Substitutions in a minibinder against a Flavobacteriaceae adhesin domain-containing protein

The binder covers a beta strand of the target, the loops at either end of it and a hydrophobic patch extending onto other strands. The target is an adhesin domain-containing protein from Flavobacteriaceae, possibly one domain of it, and the binder has 66 residues. Structures and binding changes alike come from a model's assessment of each variant, not from measurement.

Target sequence: MKYFAYFLFVILAINLGYGQKTVKKVFLNPHVTSIQIDTNHFFEVQVETSREKTMVLEASIEGEYQKDLALEVSENGNTLHVAGEFQPYFNDPNDKLSAHKVVSISLHIRIPENKEVYLYGSSSNVMVEGNYKDLKVVLNDGQCTIKEVGQKVSATTRSGPISLIIASGTIKAMSKYGSIAKEYIPKGNEQFNLSSTTGNITITQAR

Starting binder: GVEVLKLKKMPNGNWLKVILQEIDGIEYIWVIYRVGQWINQLRYPDDEANKKEIEERIKEAEREIQ

Predicted structure:
Amino acid sequence: MKYFAYFLFVILAINLGYGQKTVKKVFLNPHVTSIQIDTNHFFEVQVETSREKTMVLEASIEGEYQKDLALEVSENGNTLHVAGEFQPYFNDPNDKLSAHKVVSISLHIRIPENKEVYLYGSSSNVMVEGNYKDLKVVLNDGQCTIKEVGQKVSATTRSGPISLIIASGTIKAMSKYGSIAKEYIPKGNEQFNLSSTTGNITITQAR
Amino acid sequence: GVEVLKLKKMPNGNWLKVILQEIDGIEYIWVIYRVGQWINQLRYPDDEANKKEIEERIKEAEREIQ
Repeated sequence: MKYFAYFLFVILAINLGYGQKTVKKVFLNPHVTSIQIDTNHFFEVQVETSREKTMVLEASIEGEYQKDLALEVSENGNTLHVAGEFQPYFNDPNDKLSAHKVVSISLHIRIPENKEVYLYGSSSNVMVEGNYKDLKVVLNDGQCTIKEVGQKVSATTRSGPISLIIASGTIKAMSKYGSIAKEYIPKGNEQFNLSSTTGNITITQAR
Repeated sequence: GVEVLKLKKMPNGNWLKVILQEIDGIEYIWVIYRVGQWINQLRYPDDEANKKEIEERIKEAEREIQ
């Protein structure tokens, strides 16, 4: 019976990407209150919440040249730290064309609701959705997309664009040298603080 | 199809399972193992480029479940 349940679990995961290498870590009973995610080394990072107690971290590599993928997780007190660590994989020394191949590494994270979450990095495309006790995103030139996130949110970039998609909330947005494009958003209890030096900030109403 | 290639259970509750799975003519090796409260699941296309890494990950998983 136990092996049948494991087989079913693997089969249910068959909607993973076609022909790619994946690494998935499941934390069955997380007691951490804070999750810190180093987005460096990932092209794309998606974070969402669920009402389930488990935490799921999933990384995948797409492209012809694939690296050794290490998804590093460490726990210190009530904080879980998540990062990527990738070793270069070198083929035959005369395979100079492999240096031009595109490698796309994506990270998908599903966590229990109402955790403190801090995402930081440089150039990653970050997408966040769900219900957090406190959410903070800090990037350099990477894009930050925040969709229907509850409670308290802070997003800061130097030059990366910031996109906020919500039904309601109280928004403070500032870009020193970039533009701010804002649709009408009904006032609500959720607080959004968006800041950039040169990045554009776009605020759209969730339909 | 799915074929179990290796199965190890430890007295401490840790375990390792290695599976060959075919999806649409592509074969995959899964290395699935539990250590404490963590379940690790690694999927590799079963090809020459991944052969050494798959072997190394199985050895590492066997060490971790001890």

The binder's fourth strand and the loop before it pair with the backbone of target T22, K24, V26 and L28. Each step is made on the template, the best design so far, and compared with it.

Q37V/I39A is predicted to weaken binding. Binder Q37 and I39 rest on target F27 and L28 and bond to the backbone of L28 and V26. The variant docks differently, with V37 against target V23 and I61, and A39 paired with target L71 and V73. The original side chains may help select the strand pairing, and both stay.

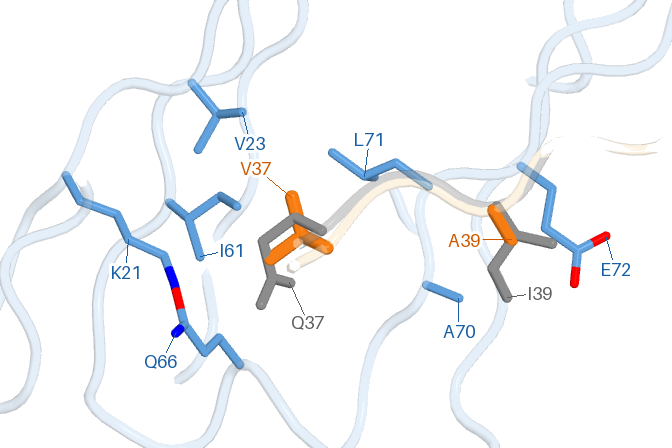
Q37V/I39A near target V23, I61 and L71, with the old binder laid onto the new pose, old side chains gray, new ones orange and target residues blue. Throughout, dashed lines are the polar contacts of just the one model drawn; the description keeps to bonds found in a majority of the models.

L20R is a predicted gain and enters the template. Neither leucine nor arginine at this second-strand position keeps a contact with the target, so the contacts do not explain the improvement.

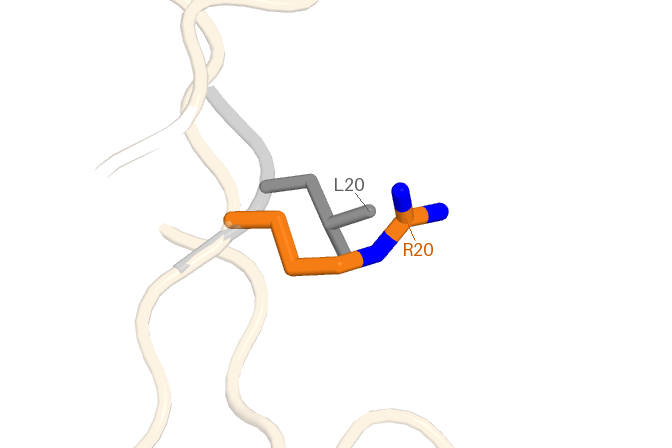
L20R, with no target residue near enough to draw.

With E53V, the design is predicted to bind far worse. E53, in the binder's helix, forms a salt bridge with target K21, and with valine the model cannot place the binder reliably. The charge pair probably helps anchor the helix.

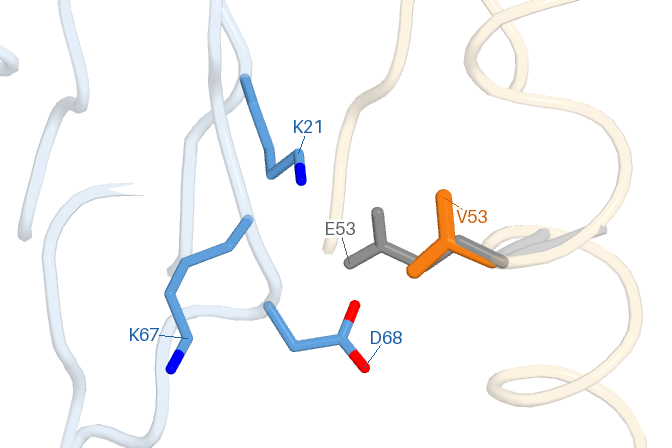
E53V laid onto the template pose, near target K21, K67 and D68.

W38E is a large predicted loss. From the binder's fourth strand, W38 lies against target K25, V26, F27, L57, V73 and L80, while the glutamate variant has no dependable pose. A smaller, charged side chain is presumably a poor match for this mostly nonpolar patch.

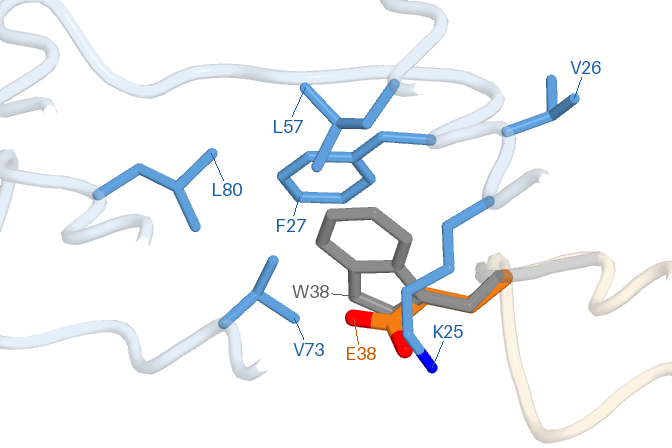
W38E laid onto the template pose, near target F27, L57, V73 and L80.

I39S/E53V is much less likely to bind, by the model, and its placement is uncertain. Serine replaces the hydrophobic group that covers target L28, and valine cannot pair its way into a salt bridge with target K21. E53V alone has a similar outcome, so this says little about serine.

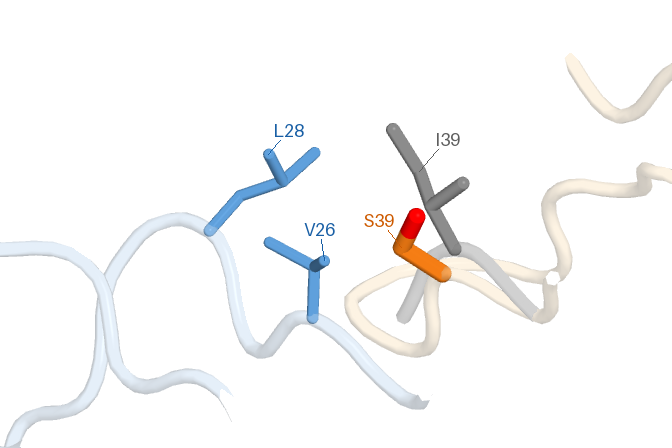
I39S laid onto the template pose, beside target V26 and L28.

I39W/R43L is predicted to be very harmful, and no clear binding mode emerges. Tryptophan may be too bulky for the place beside target L28. Leucine cannot make the side-chain hydrogen bonds from binder R43 to the backbone of target G17 and Q20. Either substitution could be responsible.

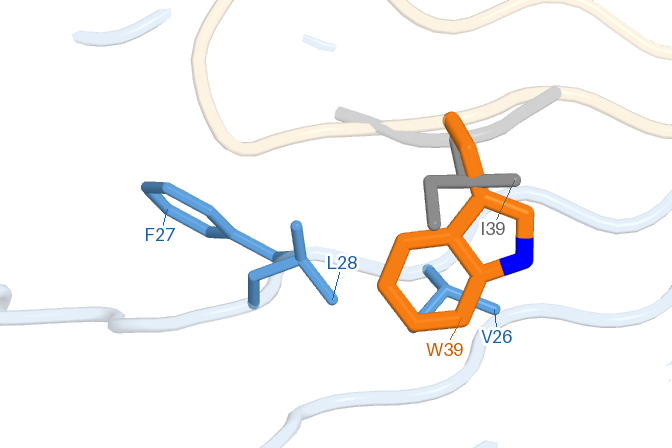
I39W laid onto the template pose, beside target V26, F27 and L28.

N40Q/R43N is predicted to weaken binding sharply. In the template, binder N40 hydrogen-bonds to target K25 and binder R43 reaches target G17 and Q20, but the variant cannot be positioned with confidence. Lengthening one polar side chain and shortening the other may misalign these bonds, though their effects are not separated.

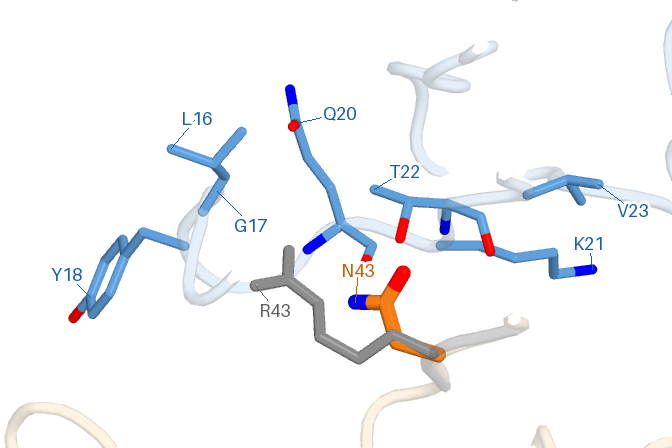
R43N laid onto the template pose, near target G17, Q20 and T22.

L42Y/K51R is predicted to strengthen binding, and both substitutions join L20R in the template. Binder L42 only grazes target T22 and V23, whereas Y42 settles against V23, plausibly because the ring offers a broader surface. Helix position 51 has no lasting target contact with either residue. The contacts point to tyrosine, but the gain belongs to the pair.

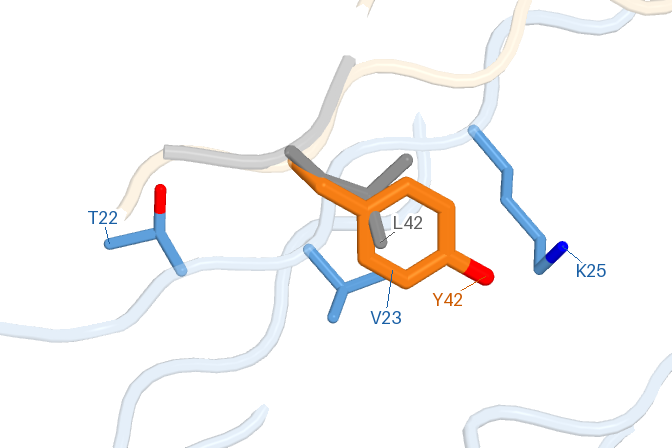
L42Y beside target T22, V23 and K25.

N50A brings a large predicted loss. N50, in the binder's helix, merely brushes target K21. With alanine that contact goes, the pose shifts and binder P45 leaves target Q20. So light a contact hardly explains the result, and asparagine may instead support the binder's local shape.

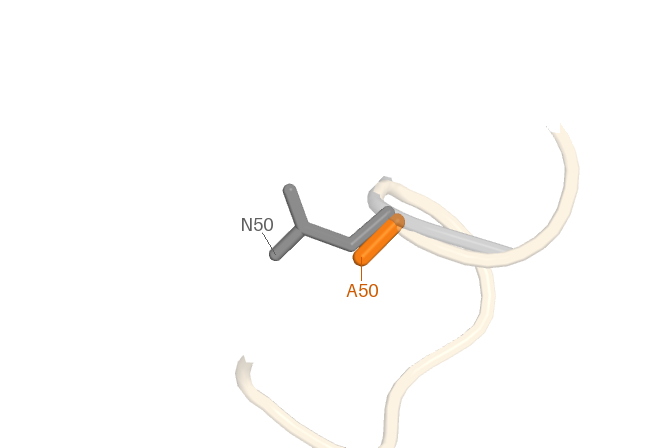
N50A, with the old binder laid onto the new pose and no target residue near enough to draw.

The I39A/E53D variant is predicted to bind much worse. The binder moves, with A39 bonding to the backbone of target L71 and V73 instead of V26, and D53 touching target N29 instead of pairing with K21. Both variants containing I39A take up this other pairing, which suggests that isoleucine helps hold the strand in place. Aspartate keeps the charge but may lack the reach.

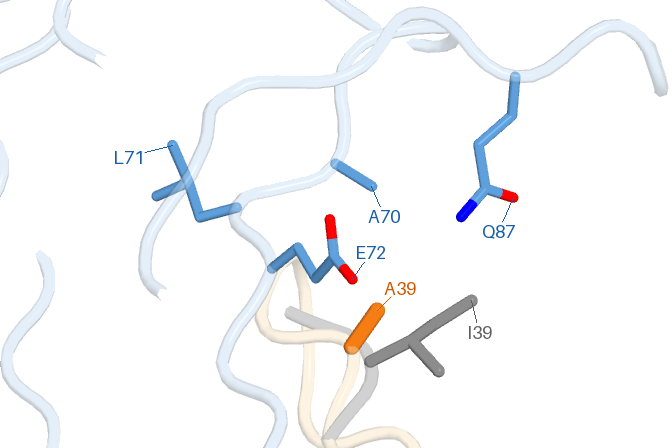
I39A near target A70, L71 and E72, with the old binder laid onto the new pose.

I26G/Y42F is predicted to be strongly harmful. Glycine gives up the contact between binder I26 and target G19, and in the shifted pose F42 meets target E75 rather than V23. Glycine may loosen the binder's third strand, or the tyrosine hydroxyl may matter in a way the contacts do not show.

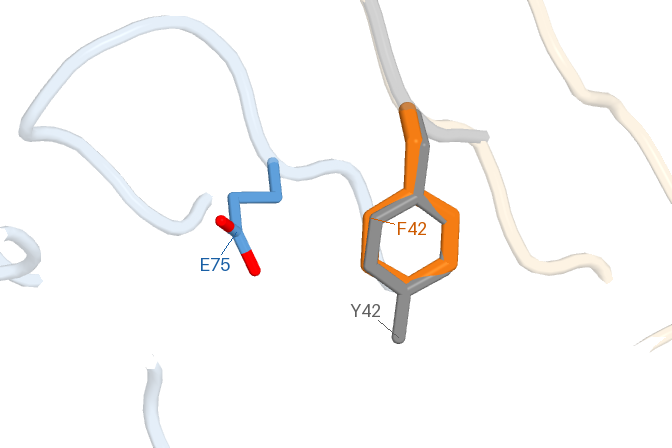
Y42F near target E75, with the old binder laid onto the new pose.

Y44R makes the design far less likely to bind, by the model. Binder Y44 lies against target K21, and the arginine variant finds no convincing placement. Exchanging an aromatic ring for a positive charge beside a lysine probably costs packing and adds repulsion.

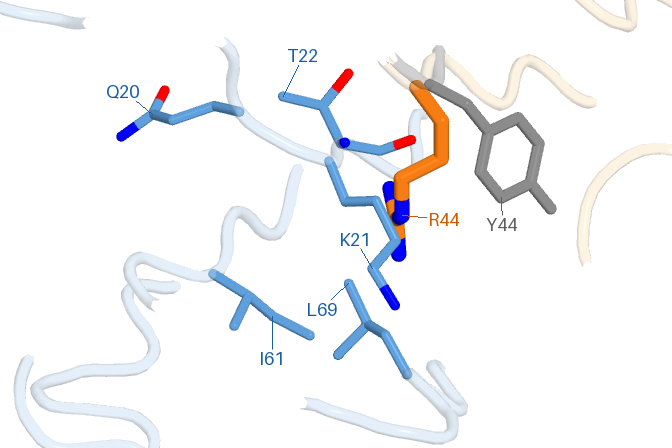
Y44R laid onto the template pose, near target Q20, K21 and T22.

I26Q/Q41I is predicted to be harmless but no better, so it is not kept. Binder position 26 trades target G19 for Y18, while I41 retains both the backbone bond and the packing with target K24. Binder D24 and R43 gain hydrogen bonds to target Y18 and G17, respectively. Isoleucine suits a strand, which may explain why the pairing tolerates it.

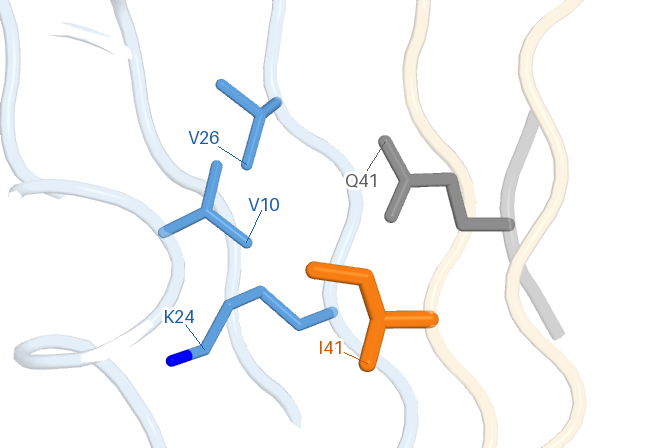
Q41I near target V10, K24 and V26.

W30D is predicted to be helpful and is carried forward. This third-strand position makes no consistent target contact before or after. Binder Q41 even loses its packing against target K24, and binder R43 its bond to target Q20, so the contacts leave the gain unexplained.

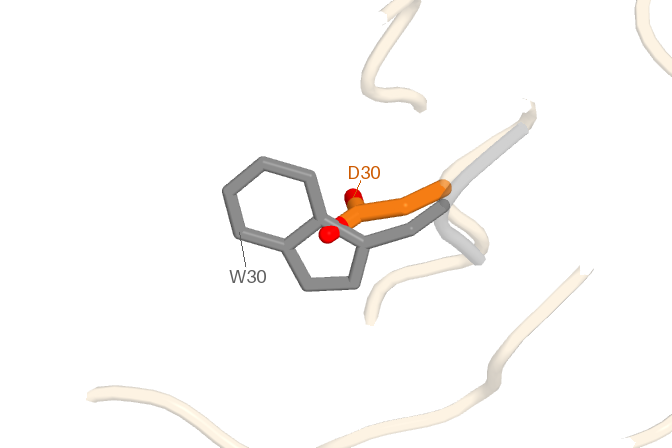
W30D, with no target residue within drawing distance.

I39F/Q41S is a large predicted loss. The backbone bonds to target V26 and K24 survive, but F39 leans on target V26 where isoleucine covered L28. Losing that packing may be the cost, or serine's weaker preference for strands may contribute. Backbone pairing alone appears insufficient.

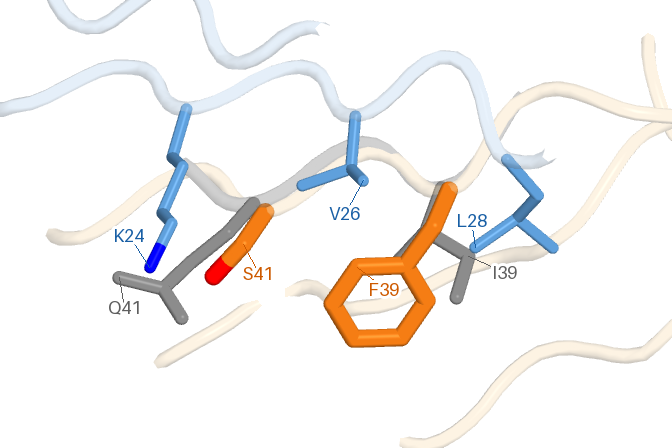
I39F/Q41S beside target K24, V26 and L28.

With P45L, the design is predicted to bind worse. Binder P45 fits against target G19 and Q20, whereas leucine only skims them, and binder I26 also loses its contact with G19. The compact, rigid proline ring seems to let this target loop lie close.

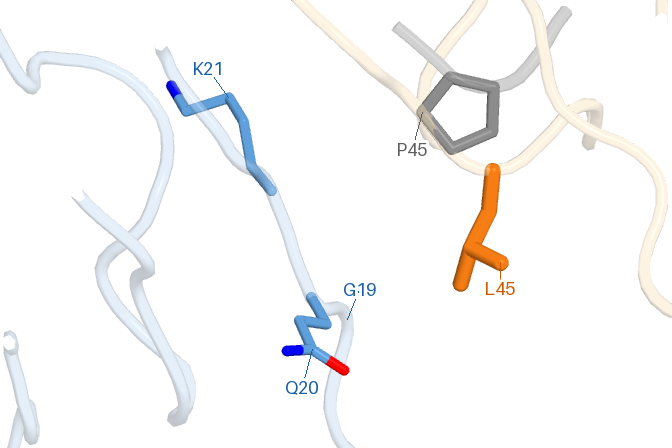
P45L beside target G19, Q20 and K21.

D47L leaves predicted binding about the same and is not adopted. Neither residue at this binder loop position holds a target contact. Binder P45 picks up packing against target K21, without evident benefit.

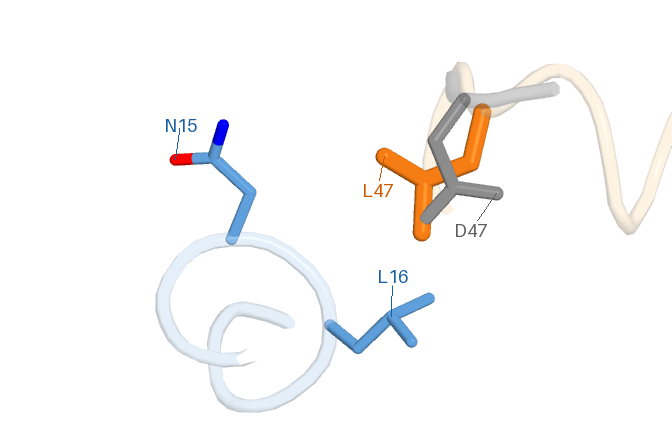
D47L near target N15 and L16.

The best design carries L20R/W30D/L42Y/K51R. It is predicted to bind far better than the start, and its interface is modelled with confidence.

Final binder: GVEVLKLKKMPNGNWLKVIRQEIDGIEYIDVIYRVGQWINQYRYPDDEANRKEIEERIKEAEREIQ

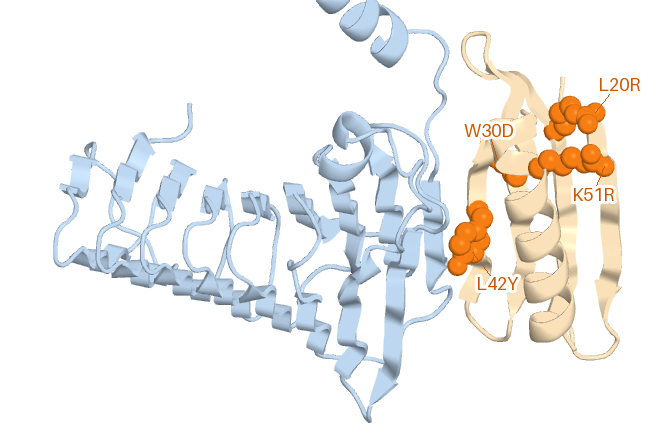
The final complex, with the target pale blue, the binder pale orange and side chains that differ from the start as orange spheres.

The predictions favor a binder strand that pairs with the target backbone from T22 to L28 and supports that pairing with well-fitted side chains. They favor a large aromatic, W38, on the target patch around F27, L57, V73 and L80, flanked by binder Q37 on target F27 and the branched, hydrophobic I39 on target L28. Binder Y42 covers target V23, Y44 lies on target K21, and the compact P45 meets target G19 and Q20. The polar binder residues N40 and R43 are worth retaining, although the evidence for them, as for positions 37, 39 and 42, comes only from paired substitutions.

In the binder's helix, the predictions favor keeping N50 and the acidic E53 opposite target K21. Binder R57 also forms a salt bridge with target D68 in the final model, though no step tests it. Binder R20 and D30 are favored without steady target contact, and positions 26, 41 and 47 tolerate some change. The substitutions to avoid are an acid at binder position 38, a positive charge at 44, loss of the acid at 53, leucine for the proline at 45, alanine at 50 and, probably, small or aromatic residues at 39.